Nanobody variants against a bacterial DUF2249 domain-containing protein

The surface this nanobody covers on its target, a bacterial DUF2249 domain-containing protein, is mostly helical and rich in acidic side chains. Among the glutamates and aspartates lie leucines, a methionine and a loop proline, which offer nonpolar surface for packing. Every structure and binding outcome discussed here is computed, not measured.

Target sequence: MSVPEQGPAARERLLDVNDLEPPEPMERALDALEQLPPGHYLRMLLHREPYLLYPLLDEDGFRFETRPGRRALFEILIWRVGDEDAERAVLASP

Starting nanobody: QLQLQESGPGLVKPSETLSLTCTVSGGSISSGRRAWGWIRQPPGKGLEWIGHIDRSGSTNYNPSLENRVTISVDTSKNQFSLKLSSVTAADTAVYYCARGLSIGGRVYGPSPGYRGQGTLVTVSS

Here is the predicted structure of the unmutated complex.
């Protein structure tokens, strides 16, 4: 039994800002998070760790997990606090 | 996608008030962590910051213009505006509205994608 369509790709919104310079990655991240549907998480690809973003995420009710990336130096998974479907998808994602 | 569009008269007489409106679409003017502002480019010169306003109504103006500038927000229309009083020929410029990030009392940007196309305002008799 394989049902891969229920995996992270089905609930992931990809934001590739790897080639953009500050402050544009943060502008795009905040815009994407305002529109993030229930049950979904944002995967953000970038070449610098966005330390200025992290306190804003906490204040705005998001959790996040920063991972060393395959497609970029950093991949950051961001989801709303209390969104159990999104959190399960993040935990299941590579 | 966020879009910013300037509107208003392209010709203003000396000593009168220049009045422009920026209509925001693809995003809410009430969103936190944003500041909404105006910049201008006089002919043959660089960009000059005019001022900005955040969602709380807090304004910050270029000191060289602050006696003459008012920036305000109309959340019901998703618009913000510029009034520049007592204009002279020196105020002839292309005027742009823009969105920046407001973090910790500082405003960053705008990035190229967060500025309107601009509107020429000529101050002439």
């Amino acid at each position: 039994m394989s049902v891969p369509e229920q995996g992270p790709a089905a609930r992931e919104r990809l934001l590739d800002v790897n080639d953009l310079e500050p402050p544009e990655p943060m502008e795009r991240a905040l815009d994407a998070l305002e529109q993030l549907p229930p049950g979904h998480y944002l995967r953000m690809l970038l070449h610098r760790e966005p330390y200025l973003l992290y306190p804003l995420l906490d204040e705005d009710g998001f959790r996040f997990e920063t991972r060393p990336g395959r497609r970029a130096l950093f991949e950051i998974l961001i989801w709303r606090v209390g969104d159990e479907d999104a959190e399960r998808a993040v935990l299941a994602s590579p | 996608q966020l879009q910013l569009q300037e509107s208003g008269p392209g010709l203003v007489k000396p000593s009168e008030t220049l009045s422009l409106t920026c209509t925001v679409s693809g995003g809410s003017i009430s969103s936190g962590r944003r500041a909404w502002g105006w910049i201008r480019q006089p002919p043959g010169k660089g960009l000059e910051w005019i001022g900005h306003i955040d969602r709380s109504g807090s304004t910050n103006y270029n000191p060289s213009l602050e006696n003459r500038v008012t920036i305000s927000v109309d959340t019901s229309k998703n618009q913000f505006s510029l009034k520049l009083s007592s204009v002279t020929a020196a105020d002839t410029a292309v005027y742009y509205c823009a969105r920046g990030l407001s973090i910790g009392g500082r405003v960053y940007g705008p990035s190229p994608g967060y500025r309107g196309q601009g509107t020429l305002v000529t101050v002439s008799s």

Numbering runs sequentially along each chain, with no antibody scheme. In the binder's CDR1 loop, S31 hydrogen-bonds to target E34, R33 forms salt bridges with target E59 and D60, and R34 pairs with target D31 and E34. In CDR3, R99 bridges target E27 and D31, while L101, I103, Y108, S111 and Y114 add packing. Each round changes the binder and is compared with the baseline, the best design so far.

Here's my read on round 1, S31->R, Y108->L and Y114->K: probably a large loss in predicted affinity. In the baseline, Y108 rests on target P23, and Y114 lies against target E27 while hydrogen-bonding to D31. The variant has no reliable pose, so its contacts are unknown. Extra positive charge alone appears insufficient, even against an acidic surface.

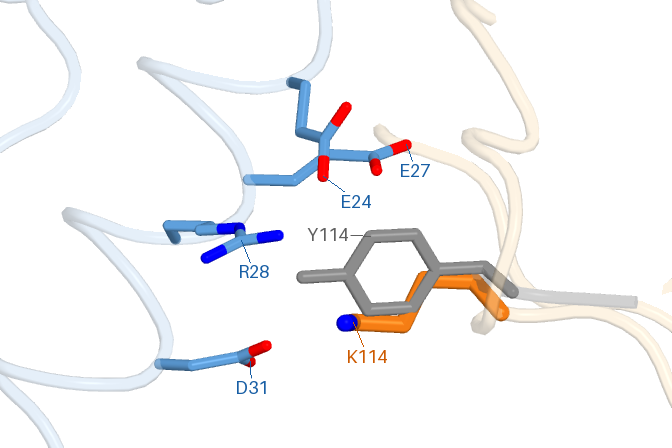
Y114->K near target E24, E27, R28 and D31, with the old side chain gray, the new one orange and target residues blue. In every panel, a dashed line is a polar contact in that particular model; some don't hold up in repeat predictions, and the text doesn't count them.

Round 2 evaluates S31->E, I103->W and S111->N, and the predicted effect on binding is strongly unfavorable. No dependable placement emerges. Glutamate at binder position 31 may repel target E34, and tryptophan may be too bulky where I103 meets target L56. Asparagine might also disturb the hydrogen bonding between S111 and target E27.

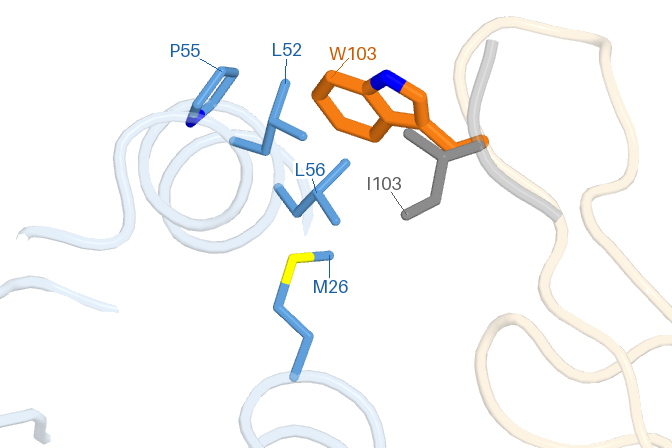
I103->W laid onto the baseline pose, with target M26, L52, P55 and L56.

Round 3 puts R99->Y, L101->F and S111->H on the binder, and predicted affinity falls far below the baseline. Tyrosine cannot keep the salt bridges of R99, and the other rings add bulk where L101 touches target M26 and E27 and where S111 touches target E24. Crowding is plausible, but the pose is too uncertain to confirm it.

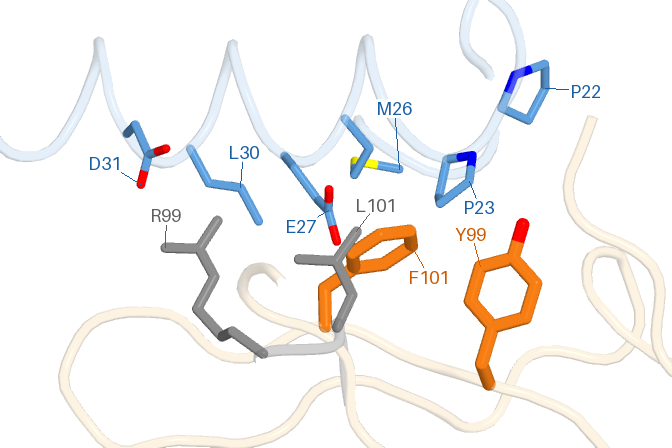
L101->F and R99->Y beside target P22, P23, M26, E27, L30 and D31.

My read on round 4, R33->N, R99->H and S111->M, is a steep drop in predicted affinity. Both arginines pair with target carboxylates in the baseline, and the serine hydrogen-bonds to target E27. The variant cannot be placed with confidence, perhaps because both loops give up polar anchors together.

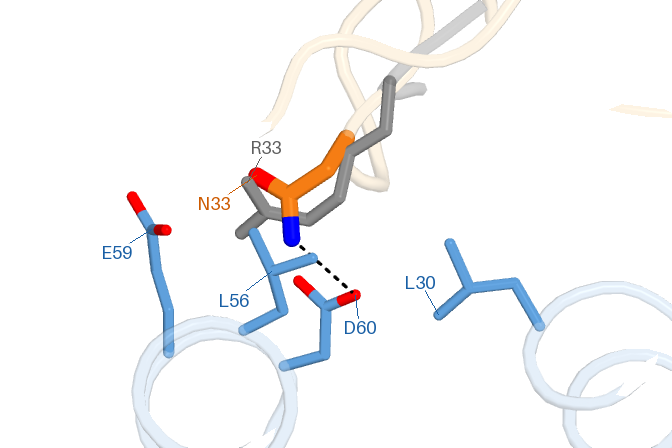
R33->N beside target L30, L56, E59 and D60.

Round 5 tests S31->T, I103->M and Y114->D, and the computed call is strongly unfavorable. The first two changes are chemically mild, whereas the third puts an acid where the tyrosine meets target E27 and D31. Repulsion is a reasonable suspicion, although there is no trustworthy pose to check it against.

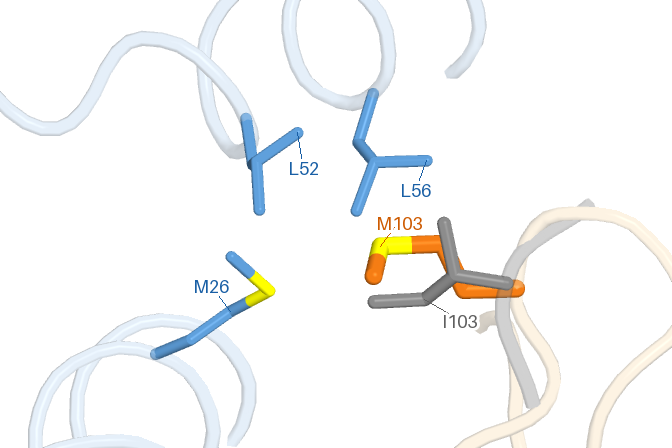
I103->M beside target M26, L52 and L56.

The round 6 variant carries R33->H, R34->F and S111->E, and its predicted affinity decreases sharply. The baseline arginines reach target E59, D60, D31 and E34, while S111 sits against target E24 and E27. No clear binding mode remains. A glutamate among those acids could be costly, but this round cannot separate it from the CDR1 changes.

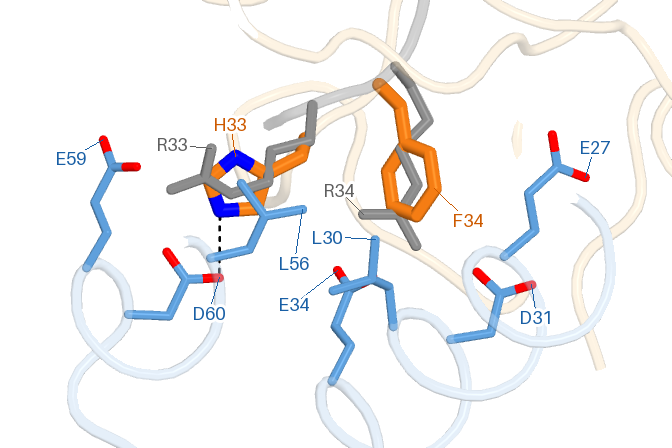
R33->H and R34->F with target E27, L30, D31, E34, L56, E59 and D60.

For round 7, R33->K, S111->I and Y114->T, my read is a large predicted loss. Lysine keeps the charge facing target E59 and D60. However, isoleucine has no hydroxyl to offer target E27, and threonine probably cannot reach target D31 as tyrosine does. These are inferences from the baseline, since the new arrangement is unresolved.

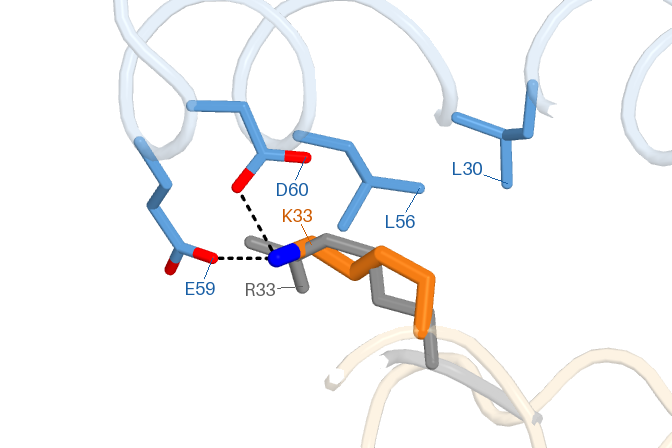
R33->K near target L30, L56, E59 and D60.

Round 8 assesses R33->V, G109->F and S111->I, and the prediction is heavily unfavorable. Valine cannot form the salt bridges of R33, and the serine hydroxyl again disappears. Binder G109 only grazes target P23, but glycine permits backbone shapes that phenylalanine resists, so CDR3 may be distorted. The model finds no convincing pose.

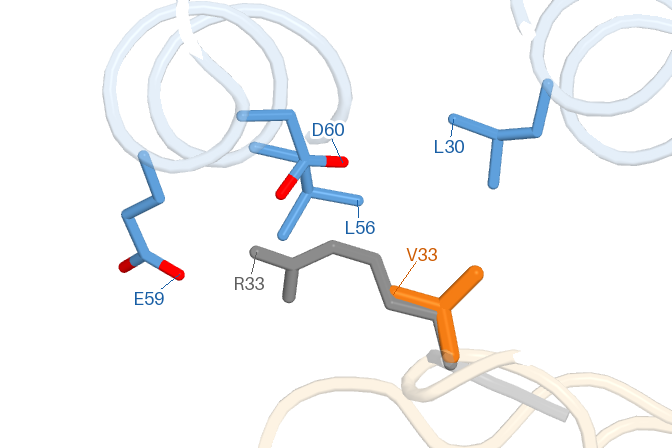
R33->V overlaid on the baseline pose, with target L30, L56, E59 and D60.

With L101->D, S111->K and Y114->H in round 9, expected affinity is far lower than the baseline's. Aspartate brings a charge to where leucine lies against target M26 and E27, a poor match for either. Lysine at binder position 111 complements the nearby acids but may not fit. Where this variant sits is uncertain.

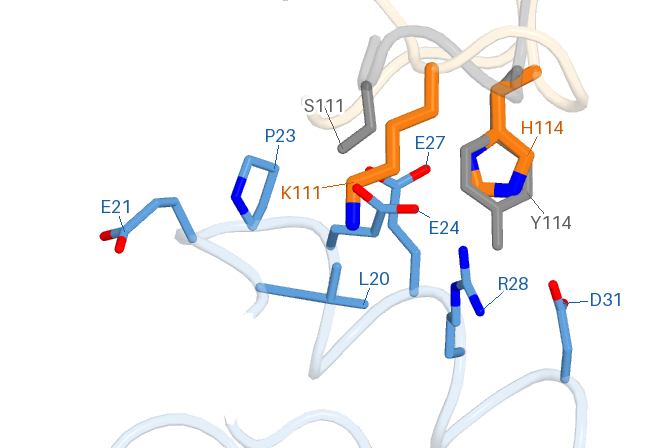
S111->K and Y114->H laid onto the baseline pose, with target L20, E21, P23, E24, E27, R28 and D31.

I read round 10, R99->N, G109->W and S111->N, as a major loss in modelled affinity. Asparagine lacks the reach and charge that link R99 to target E27 and D31, and the other changes enlarge small residues near target P23 and E24. Without a credible pose, the blame cannot be divided.

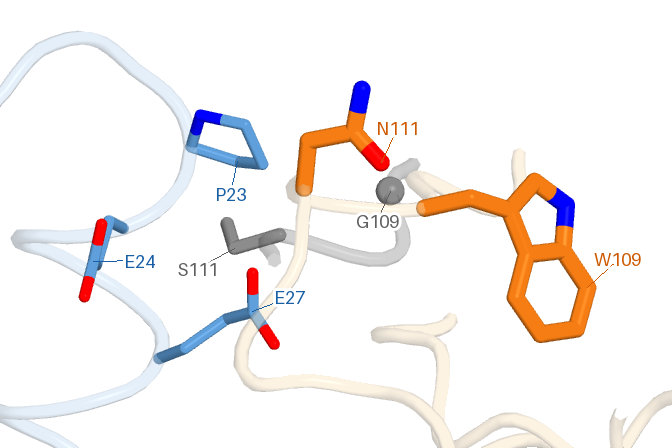
S111->N and G109->W superimposed on the baseline pose, with target P23, E24 and E27.

Round 11 evaluates G32->K, R34->F and G113->P, and the predicted effect on binding is favorable. Neither glycine has a steady contact in the baseline. Now binder K32 forms a salt bridge with target D60, and P113 rests on target E24, possibly stiffening CDR3 too. F34 gives up the arginine's salt bridges but stays against target L30, a natural partner for a nonpolar ring.

Elsewhere, binder R33 gains contact with target L30, while R99 and L101 lose their interactions with target E27. No single change can take the credit, but R34->F, also present in round 6, is evidently tolerable in this company. All three changes enter the baseline.

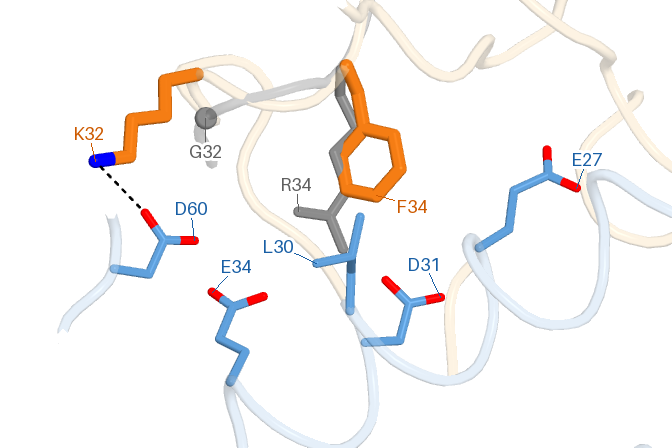
R34->F and G32->K with target E27, L30, D31, E34 and D60.

Round 12 places R33->L, S111->R and Y114->E on this baseline, and predicted affinity decreases greatly. Binder S111 hydrogen-bonds to target E27 and the backbone of E24, a close fit that arginine is unlikely to reproduce. Leucine forfeits the salt bridges of R33, and the new glutamate may repel target E27. The variant has no well-defined placement.

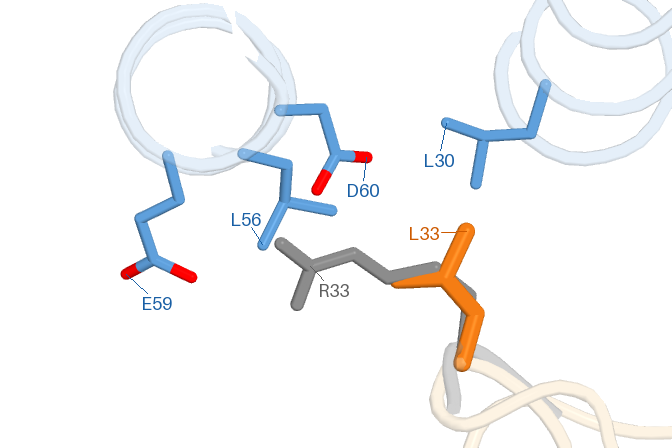
R33->L laid onto the baseline pose, with target L30, L56, E59 and D60.

My read on round 13, K32->S, S111->E and P112->Q, is a large loss in computed affinity. Serine cannot keep the salt bridge to target D60, and glutamate again faces target E24 and E27. Binder P112 merely brushes target E24, though it may help shape the loop. The new contacts cannot be read reliably.

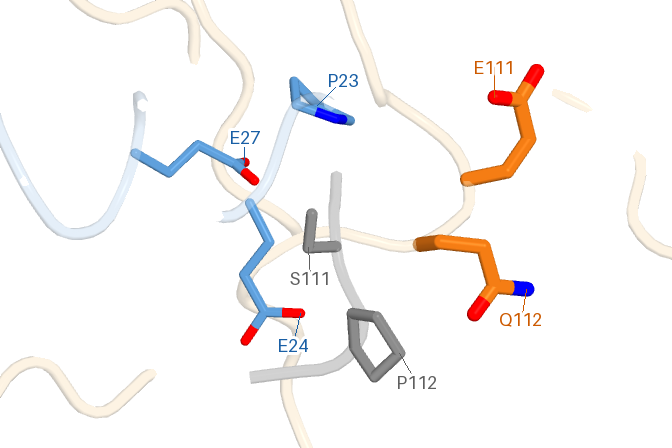
S111->E and P112->Q overlaid on the baseline pose, with target P23, E24 and E27.

Round 14 tests I103->M, P110->L and S111->W, and the predicted call is strongly unfavorable. In the baseline, I103 nestles against target L52 and L56, and P110 has only glancing contact with target E27. Removing a proline and putting tryptophan next door could disrupt this stretch of CDR3, though no firm pose shows it.

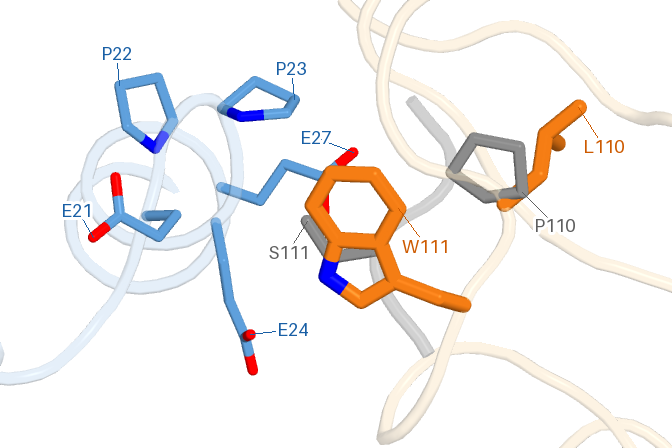
S111->W and P110->L near target E21, P22, P23, E24 and E27.

The round 15 variant has K32->N, R33->L and I103->V, and its predicted affinity is far below the baseline. Binder N32 hardly reaches target D60. The new leucine packs against target L30, L33, E34, D60 and F62, and V103 keeps target L56 but loses L52. Binder L101, Y108 and Y114 pick up target L30, L52 and R28 respectively, suggesting a shifted pose. The added packing apparently fails to repay the lost CDR1 salt bridges.

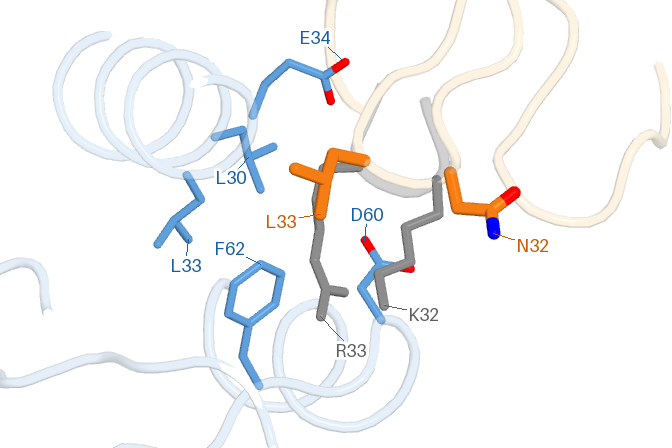
R33->L and K32->N, with the old binder laid onto the new pose beside target L30, L33, E34, D60 and F62.

Here's my read on round 16, R33->H, S58->N and S102->N: probably a gain in predicted affinity. Binder H33 keeps the packing against target L30 and L56, and trades the arginine's salt bridges for packing and a hydrogen bond with target D60. A compact polar ring may suit this border between leucines and an acid.

Binder positions 58, in CDR2, and 102, in CDR3, have no steady target contact before or after, and S111 loses its backbone hydrogen bond to target E27. The contacts therefore do not fully explain the gain, and histidine's share is not isolated. All three changes are carried forward.

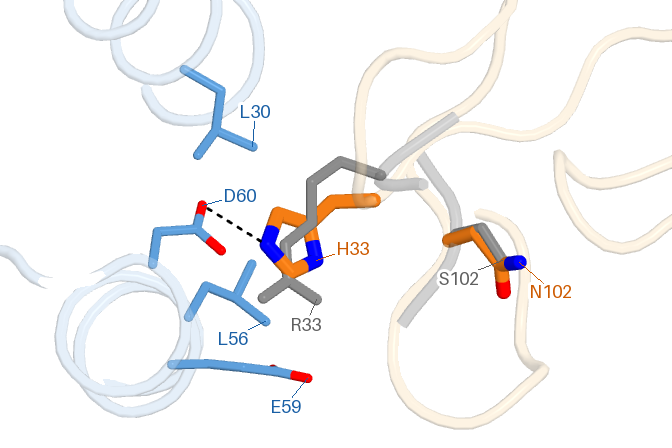
R33->H and S102->N with target L30, L56, E59 and D60.

Round 17 evaluates F34->Y, R99->Y and G109->A, and the predicted effect is strongly unfavorable. Tyrosine cannot replace the salt bridge from R99 to target D31. The other changes add a hydroxyl near target L30 and a methyl near target P23. The lost charge is a likely cause, but the pose is too doubtful to say.

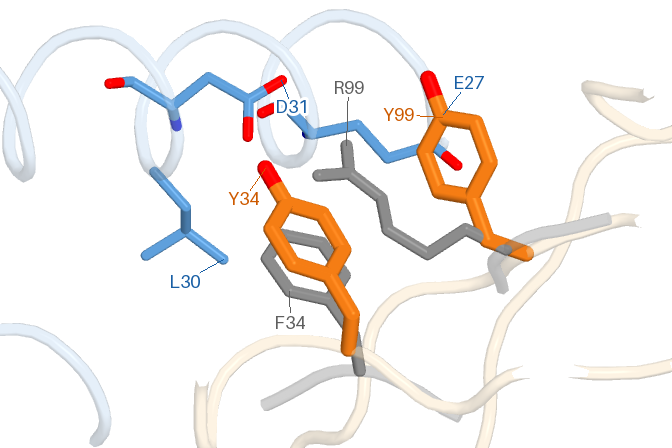
R99->Y and F34->Y laid onto the baseline pose, with target E27, L30 and D31.

The best design overall is the round 16 variant, carrying G32->K, R33->H, R34->F, S58->N, S102->N and G113->P. It is predicted to bind far better than the start, and its interface is modelled with confidence.

Final nanobody: QLQLQESGPGLVKPSETLSLTCTVSGGSISSKHFAWGWIRQPPGKGLEWIGHIDRSGNTNYNPSLENRVTISVDTSKNQFSLKLSSVTAADTAVYYCARGLNIGGRVYGPSPPYRGQGTLVTVSS

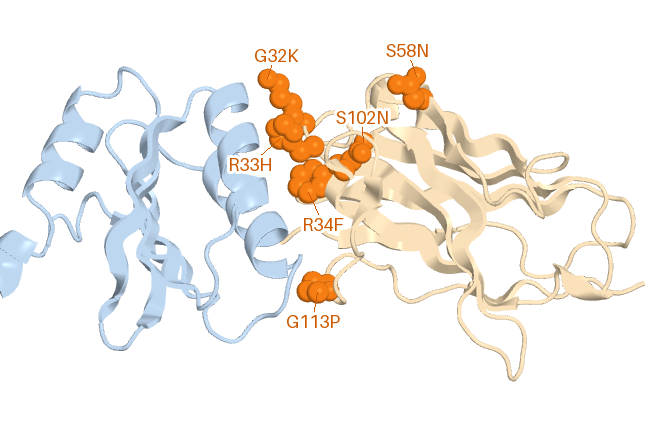
The whole final complex, with the target pale blue, the binder pale orange and side chains that differ from the start as orange spheres.

The predictions favor a binder that meets particular target acids with well-placed polar groups and covers the nonpolar surface between them. In CDR1, that means serine at 31 for target E34, lysine at 32 for target D60, histidine at 33 for target L30, L56 and D60, and phenylalanine at 34 against target L30. In CDR3, it means arginine at 99 for target D31 and a small hydroxyl side chain at 111 for target E24 and E27. Packing comes from binder L101 on target M26, I103 on target L52 and L56, Y108 on target P23, P113 on target E24 and Y114 on target E27.

The predictions disfavor acids facing this acidic surface, larger side chains at binder position 111, and giving up polar contact with target D60. Every variant that replaces binder R99, I103, S111 or Y114 fares far worse. Those replacements always come with other changes, so keeping these residues is a sensible default, although none is shown to be essential by itself.